The target was an octanoyltransferase from Actinomycetes.

Target sequence: MRVMRLGREVDYQQAWALQRRLHDEVVEGGEDALLLLEHASVLTAGTSTRESDLPLDGSPVVRVDRGGRITWHGPGQLVAYPIVRIGELGVVDWVRRLEQAVIDVLRPLGLDAERVPGRAGVWLRGDGSPLARDAKLAQVGVRVAAGVSMHGVAVNVDPDLSEFARIVPCGITDADVTSIAARLGSAPSVEEVGDAFADALIALGVAAIPAASARPVVAA

Starting minibinder sequence: MRRRRAFSEADERLMRRLQALAEAEMSEESRAYVRQDREEAAARGDEDYFITSEAIDRLREVLEANPDDPLRDEFARQLRRVDPDFKLRRV

Structure prediction before any mutation:
């Protein structure tokens, strides 16, 4: 699996075009890729988006071919796009590995994150009181075509969380959105979290990975 | 040119069920878009699926409520690859 670090302020449409190009190459037998980046601020509407999800203030929205509902991407949010042949893993297994990789990145930081049944993404549980509600820290949404994944994961490292106030993220009205920085008072860099995510994902179930067996097929 | 099979038959049945659950929550516009994409992929000899974490959780609830559903074993098998102690609850 080739890890590609695209940096900050990445245009959504350009990254999306790159994902499609890499997807075609992996379908044709090329090396799996993992894109790590931060987008320029953007609202994206996945295939499950409802009219009631749309921005309350009429902000522009990019309609995209990933699963899920509306969300925000921007500075301080890690975006990880695994362009990976999932093969015999199965799609349920794959999505759960993406979620578990986030959980495994957060645990050494002292954040005991988990999945919440019936809700998308990775969460920090509240204590059941109104003062400590469940809070979403990461989003997961994929497309799988010809056995190869696209899109992936967004992890809130240190974003301006007020960006989420313009939308109803994933249709959730009784829970919070949070970040590593909001919970700990500081955070690693987005790049450090991205590298930890890549390592966690590899450890989880790209586990029969032949060392150095992948060959680069994309010169970039 | 031989087409390599991307998924097992059991996984394909699972993905079709997940797609149907995701589509049930989509607008008519989004359903039409997803259908067109899947038809274009099928014309190329491919399968194209839009899978969400929500659809997986929805399917888990459906399977827990329906102990005779034939997808229970495959669903549990895939989850155990990440969570070895995973078990579907019985209603």
């Amino acid at each position: 699996m080739r890890v590609m670090r695209l940096g900050r302020e990445v245009d959504y449409q350009q990254a999306w075009a790159l994902q499609r190009r890499l997807h075609d190459e992996v379908v044709e037998g090329g090396e799996d890729a993992l894109l790590l980046l931060e987008h320029a601020s953007v609202l994206t509407a996945g295939t499950s988006t409802r009219e009631s999800d749309l921005p309350l203030d009429g902000s522009p929205v990019v309609r995209v071919d990933r699963g899920g509902r509306i969300t925000w991407h921007g500075p301080g949010q890690l975006v990880a796009y695994p362009i990976v042949r999932i093969g015999e893993l199965g799609v349920v297994d794959w999505v759960r590995r993406l979620e578990q990789a986030v959980i495994d990145v957060l645990r050494p930081l002292g954040l005991d994150a988990e999945r919440v049944p019936g809700r998308a993404g990775v969460w920090l549980r509240g204590d059941g009181s109104p003062l400590a509600r469940d809070a979403k820290l990461a989003q997961v949404g994929v497309r799988v075509a010809a056995g190869v994944s696209m899109h992936g994961v967004a992890v809130n490292v240190d974003p301006d969380l007020s960006e989420f106030a313009r939308i109803v993220p994933c249709g959730i009205t009784d829970a919070d959105v949070t970040s590593i920085a909001a919970r700990l008072g500081s955070a690693p860099s987005v790049e450090e979290v991205g590298d930890a995510f890549a390592d966690a994902l590899i450890a989880l179930g790209v586990a029969a990975i032949p060392a150095a067996s992948a060959r680069p097929v994309v010169a970039a | 040119m031989r087409r390599r099979r991307a998924f097992s038959e059991a996984d394909e049945r699972l993905m079709r069920r997940l797609q149907a659950l995701a589509e049930a929550e989509m607008s008519e516009e989004s359903r039409a878009y997803v259908r067109q994409d899947r038809e274009e992929a099928a014309a190329r000899g491919d399968e194209d699926y839009f899978i969400t974490s929500e659809a997986i959780d929805r399917l888990r609830e459906v399977l827990e409520a329906n102990p005779d559903d034939p997808l229970r074993d495959e669903f549990a098998r895939q989850l155990r690859r990440v969570d070895p102690d995973f078990k579907l609850r019985r209603v």

Every structure here was computed, so take each effect on binding as a prediction rather than a measurement.

## Variant 1: E54K

We begin with E54K, which was predicted to leave binding unaffected. In the binder's third helix, Glu54 had rested against target Ala120. Lysine gave up that contact and brought a positive charge near target Arg69, while binder Glu25 lost its salt bridge to target Arg50. These losses apparently cost little, and the start remained the working design.

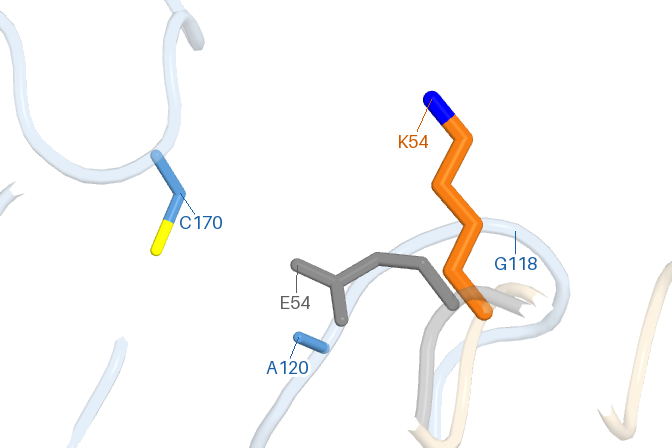
E54K near target Gly118, Ala120 and Cys170, with the old side chain gray, the new one orange and target residues blue. Here and below, any dashes link polar atoms that lie close in one sampled model; the text goes by what most predictions agree on, which may be fewer bonds.

## Variant 2: Q78S

For Q78S, the computed verdict on binding was no real difference. Gln78, in the binder's fourth helix, had lain against target Gly90, Val92 and Asp93, hydrogen bonding to the backbone of Val92 and Asp93. The shorter serine touched only Val92, and binder Arg81 lost its salt bridge to Asp93. The contacts did not explain this tolerance. Glutamine stayed.

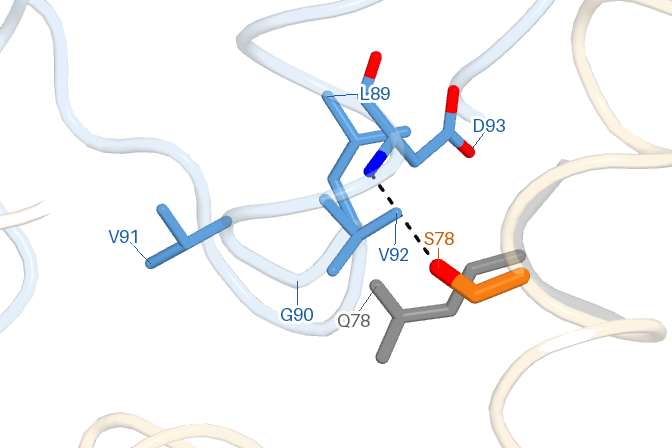
Q78S beside the target stretch from Leu89 to Asp93.

## Variant 3: E29K

Carrying E29K, the modeled complex appeared as stable as the working design's. Glu29, in the binder's second helix, had only grazed target Arg63. Lysine made fuller contact but put like charges together, so the effects may have canceled. The change was not kept.

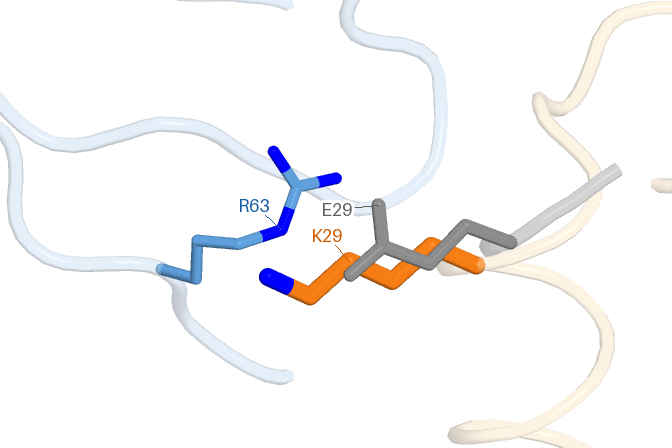
E29K beside target Arg63.

## Variant 4: D48A

Set against the working design, D48A was far superior in predicted binding. Asp48, in a binder loop, had formed a salt bridge with target Arg143 and touched Ala145. Alanine merely brushed that strand, and binder Glu47 lost its backbone hydrogen bond to target Ala146.

Elsewhere, though, binder Arg3 paired with target Glu28, binder Ser30 hydrogen bonded to the backbone of target Thr49, and binder Tyr33 met target Thr47. Perhaps removing the aspartate let the binder settle more favorably. D48A entered the working design.

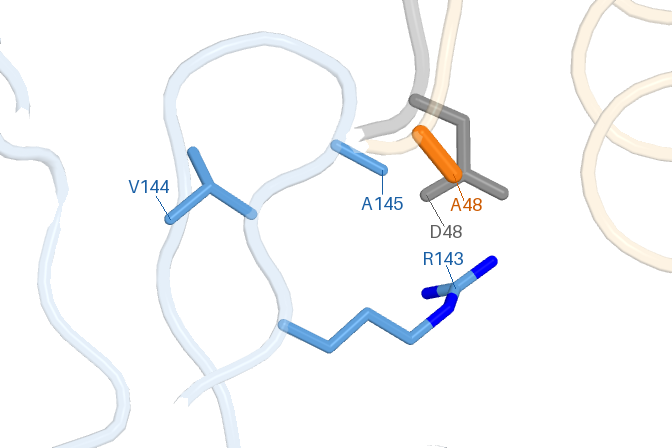
D48A beside target Arg143, Val144 and Ala145.

## Variant 5: E54D

Next to be modeled was E54D, and it appeared to leave binding as it was. The binder's glutamate now lay against target Arg119 and Ala120. Aspartate, with the same charge but one carbon fewer, reached only Arg119, and binder Asp57 lost a salt bridge to target Arg115. As with lysine, the position seemed forgiving, and Glu54 stayed.

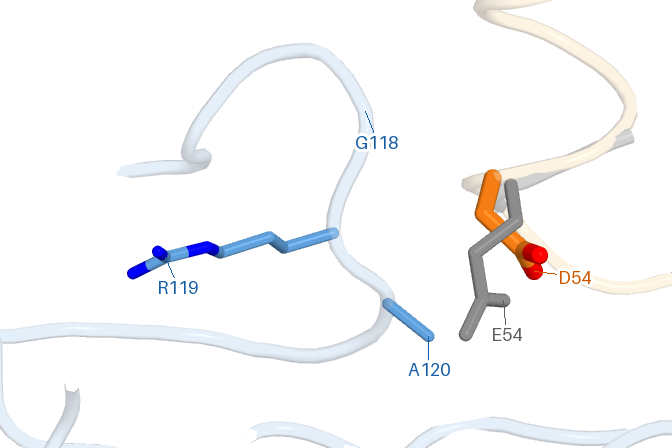
E54D near target Gly118, Arg119 and Ala120.

## Variant 6: D37L

The predicted verdict on D37L was greatly improved binding. Asp37, in the binder's second helix, had formed a salt bridge with target Arg143 while sitting close to the negative target Asp65. Leucine gave up the bridge and nestled against Asp65. Relief from repulsion plausibly outweighed the lost attraction.

Other contacts shifted too: binder Asp11 gained a hydrogen bond to the backbone of target Val91, while binder Arg3 and Glu25 lost their salt bridges. D37L was carried forward with D48A.

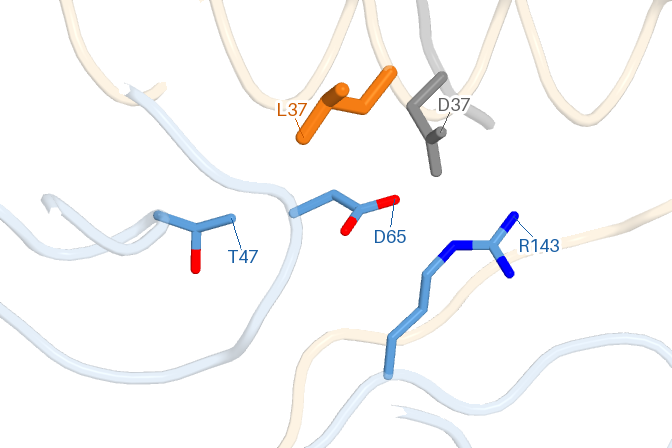
D37L among target Thr47, Asp65 and Arg143.

## Variant 7: D46E

With D46E, the complex was computed to be about as stable as before. Binder Asp46, in a loop, had scarcely reached target Ala145 and Ala146. The longer glutamate touched them and formed a salt bridge with target Arg143, but also approached target Asp24. Repulsion there may have offset the gains, and the change was set aside.

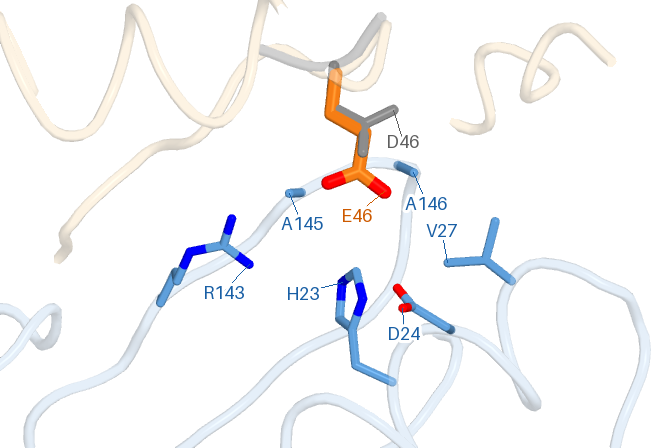
D46E with target residues including Asp24, Arg143, Ala145 and Ala146.

## Variant 8: L79M

Compared with the working design, L79M was indistinguishable in predicted binding. Leu79, in the binder's fourth helix, had leaned on target Val92 and Arg96. Methionine, also hydrophobic and similar in size, did the same, which probably explained the tie. Leucine stayed.

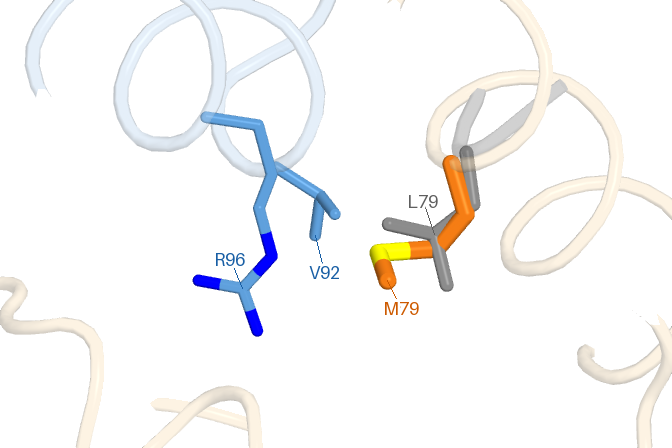
L79M beside target Val92 and Arg96.

## Variant 9: R81G

Then came R81G, which was predicted to enhance binding. Arg81, also in the binder's fourth helix, had made a salt bridge with target Asp93 and a hydrogen bond to the backbone of target Glu88. Glycine lost these, while binder Arg77 gained a hydrogen bond to the backbone of target Leu89.

Removing the bulky side chain may have let the helix sit better, although glycine usually destabilizes helices and the contacts offered only a partial explanation. R81G joined the working design.

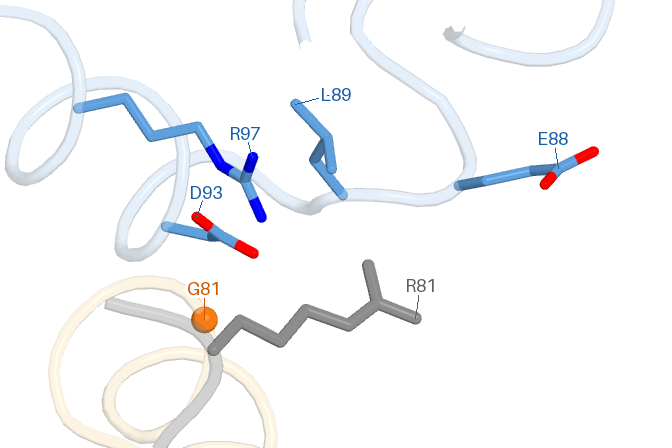
R81G near target Glu88, Leu89, Asp93 and Arg97.

## Variant 10: I51F

For I51F, the computed verdict was much worse binding. Ile51, on the binder's strand, had touched target Val91 and made a backbone hydrogen bond with target Val142. Phenylalanine preserved these, so the contacts alone did not explain the drop. Its ring may have been too bulky for a site suited to a compact, branched side chain. Isoleucine stayed.

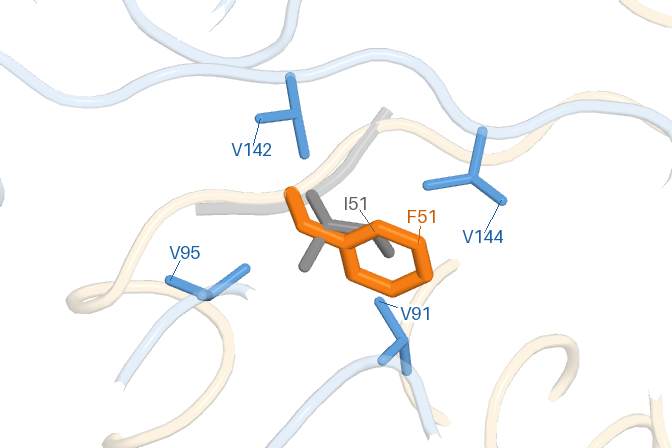
I51F among target Val91, Val95, Val142 and Val144.

## Variant 11: E47F

Bearing E47F, the modeled complex looked no more or less stable than the working design's. At this binder loop position, glutamate and phenylalanine alike only skimmed target Val144 through Ala146, so the ring probably had little surface to bury. Binder Phe7 gained contact with target Ala145, and binder Ala48 with target Arg143, without evident benefit. The change was dropped.

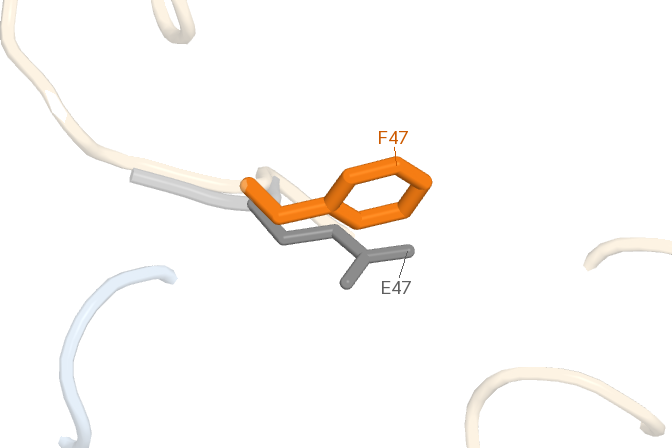
E47F, with no target residue near enough to be drawn.

## Variant 12: Q78L

Weighed against the working design, Q78L was far inferior in predicted binding. Binder Gln78 had been hydrogen bonding to the backbone of target Val91, Val92 and Asp93. Leucine's side chain could make no such bonds and hardly reached Asp93. Binder Phe75 also lost touch with target Val92, and binder Arg77 lost its bond to target Leu89.

Recall that serine had been tolerated, albeit in an earlier design. This stretch of target backbone may therefore accept a small polar neighbor more readily than a branched, greasy one. Glutamine was retained.

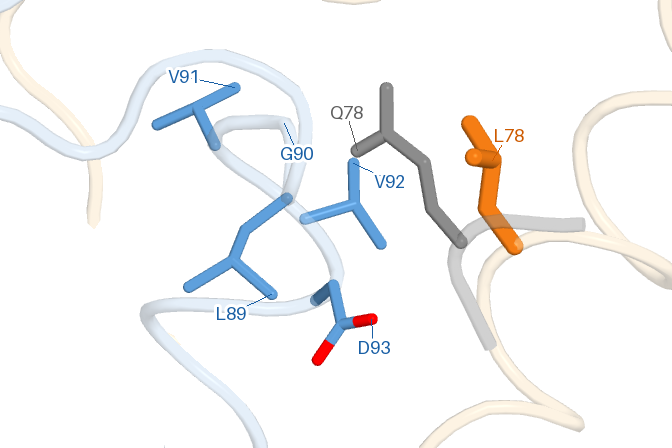
Q78L beside target Leu89 through Asp93.

## Variant 13: D57S

When D57S was modeled, binding appeared unaffected. Asp57, in the binder's third helix, had formed salt bridges with target Arg96 and Arg115. Serine lost them but kept a hydrogen bond to the backbone of target Gly118, and binder Ser53 gained one to the backbone of target Arg119. That may have compensated, or the bridges may have contributed little. Asp57 remained.

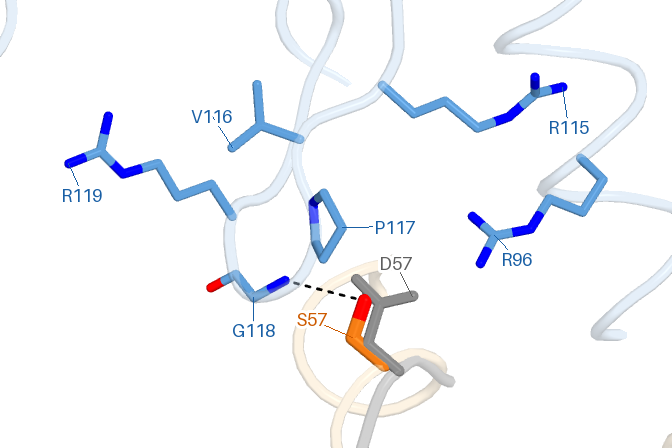
D57S near target Arg96 and the stretch from Arg115 to Arg119.

## Variant 14: Y49W

The predicted verdict on Y49W was that binding held steady. Tyr49, on the binder's strand, had paired with target Val144 through a backbone hydrogen bond, and tryptophan did likewise. Since that bond needed no side-chain atoms, the choice of ring probably mattered little. Tyrosine was kept.

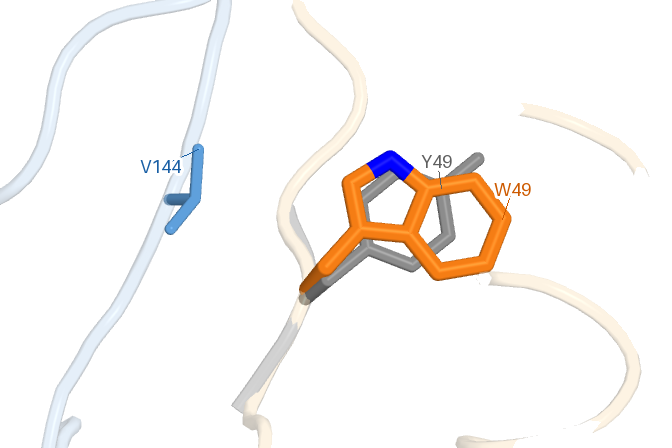
Y49W beside target Val144.

## Variant 15: L79W

With L79W in place, the complex was predicted to be about as stable as the working design's. Tryptophan kept the binder leucine's contact with target Arg96 but traded target Val92 for Arg115. Binder Asp57 lost its salt bridge to Arg96, and binder Arg60 came near the similarly charged Arg115. Gains and losses seemingly balanced, and leucine stayed.

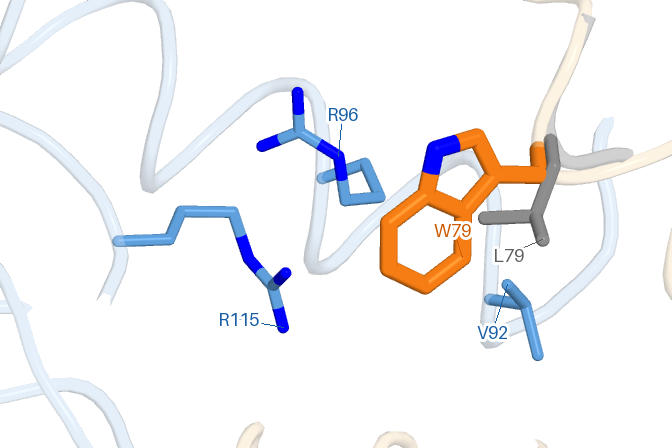
L79W among target Val92, Arg96 and Arg115.

## What this target wanted

The best design overall carried D37L, D48A and R81G, and was predicted to bind far better than the start.

Final sequence: MRRRRAFSEADERLMRRLQALAEAEMSEESRAYVRQLREEAAARGDEAYFITSEAIDRLREVLEANPDDPLRDEFARQLRGVDPDFKLRRV

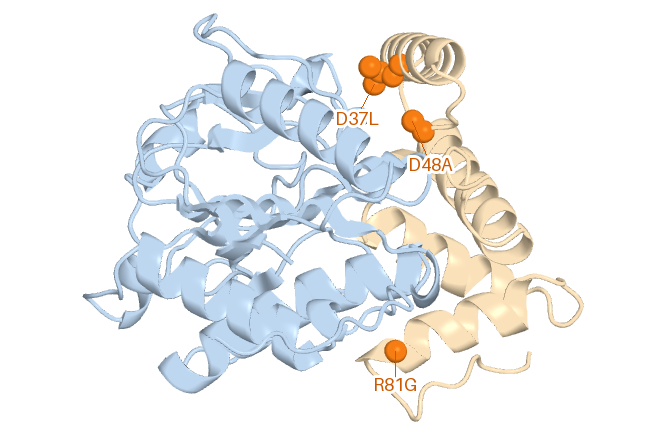
The whole final complex, with the target pale blue, the binder pale orange and the changes D37L, D48A and R81G marked by orange spheres.

So what did the predictions favor? On the binder's strand, positions 49 and 51 made backbone bonds to target Val144 and Val142. Tyrosine or tryptophan served at 49, but isoleucine was strongly preferred to phenylalanine at 51. Position 78 favored a polar side chain over leucine, with glutamine bonding to the target backbone from Val91 to Asp93.

Around these, binder Phe7, Met15, Ile56, Phe75 and Leu79 covered the target's valine-rich surface, and binder Phe50 lay against target Thr47, Asp65 and Arg143. Of that group only position 79 was varied, and it accepted other hydrophobic side chains.

The predictions also favored shedding certain charges from the binder, with leucine at 37 beside target Asp65, alanine at 48 near target Arg143, and glycine at 81 near target Asp93. Each of those changes gave up a salt bridge, so such pairs were a poor guide to predicted binding. The things to avoid were an acid next to target Asp65, a bulky ring at binder position 51, and a greasy side chain in place of binder Gln78.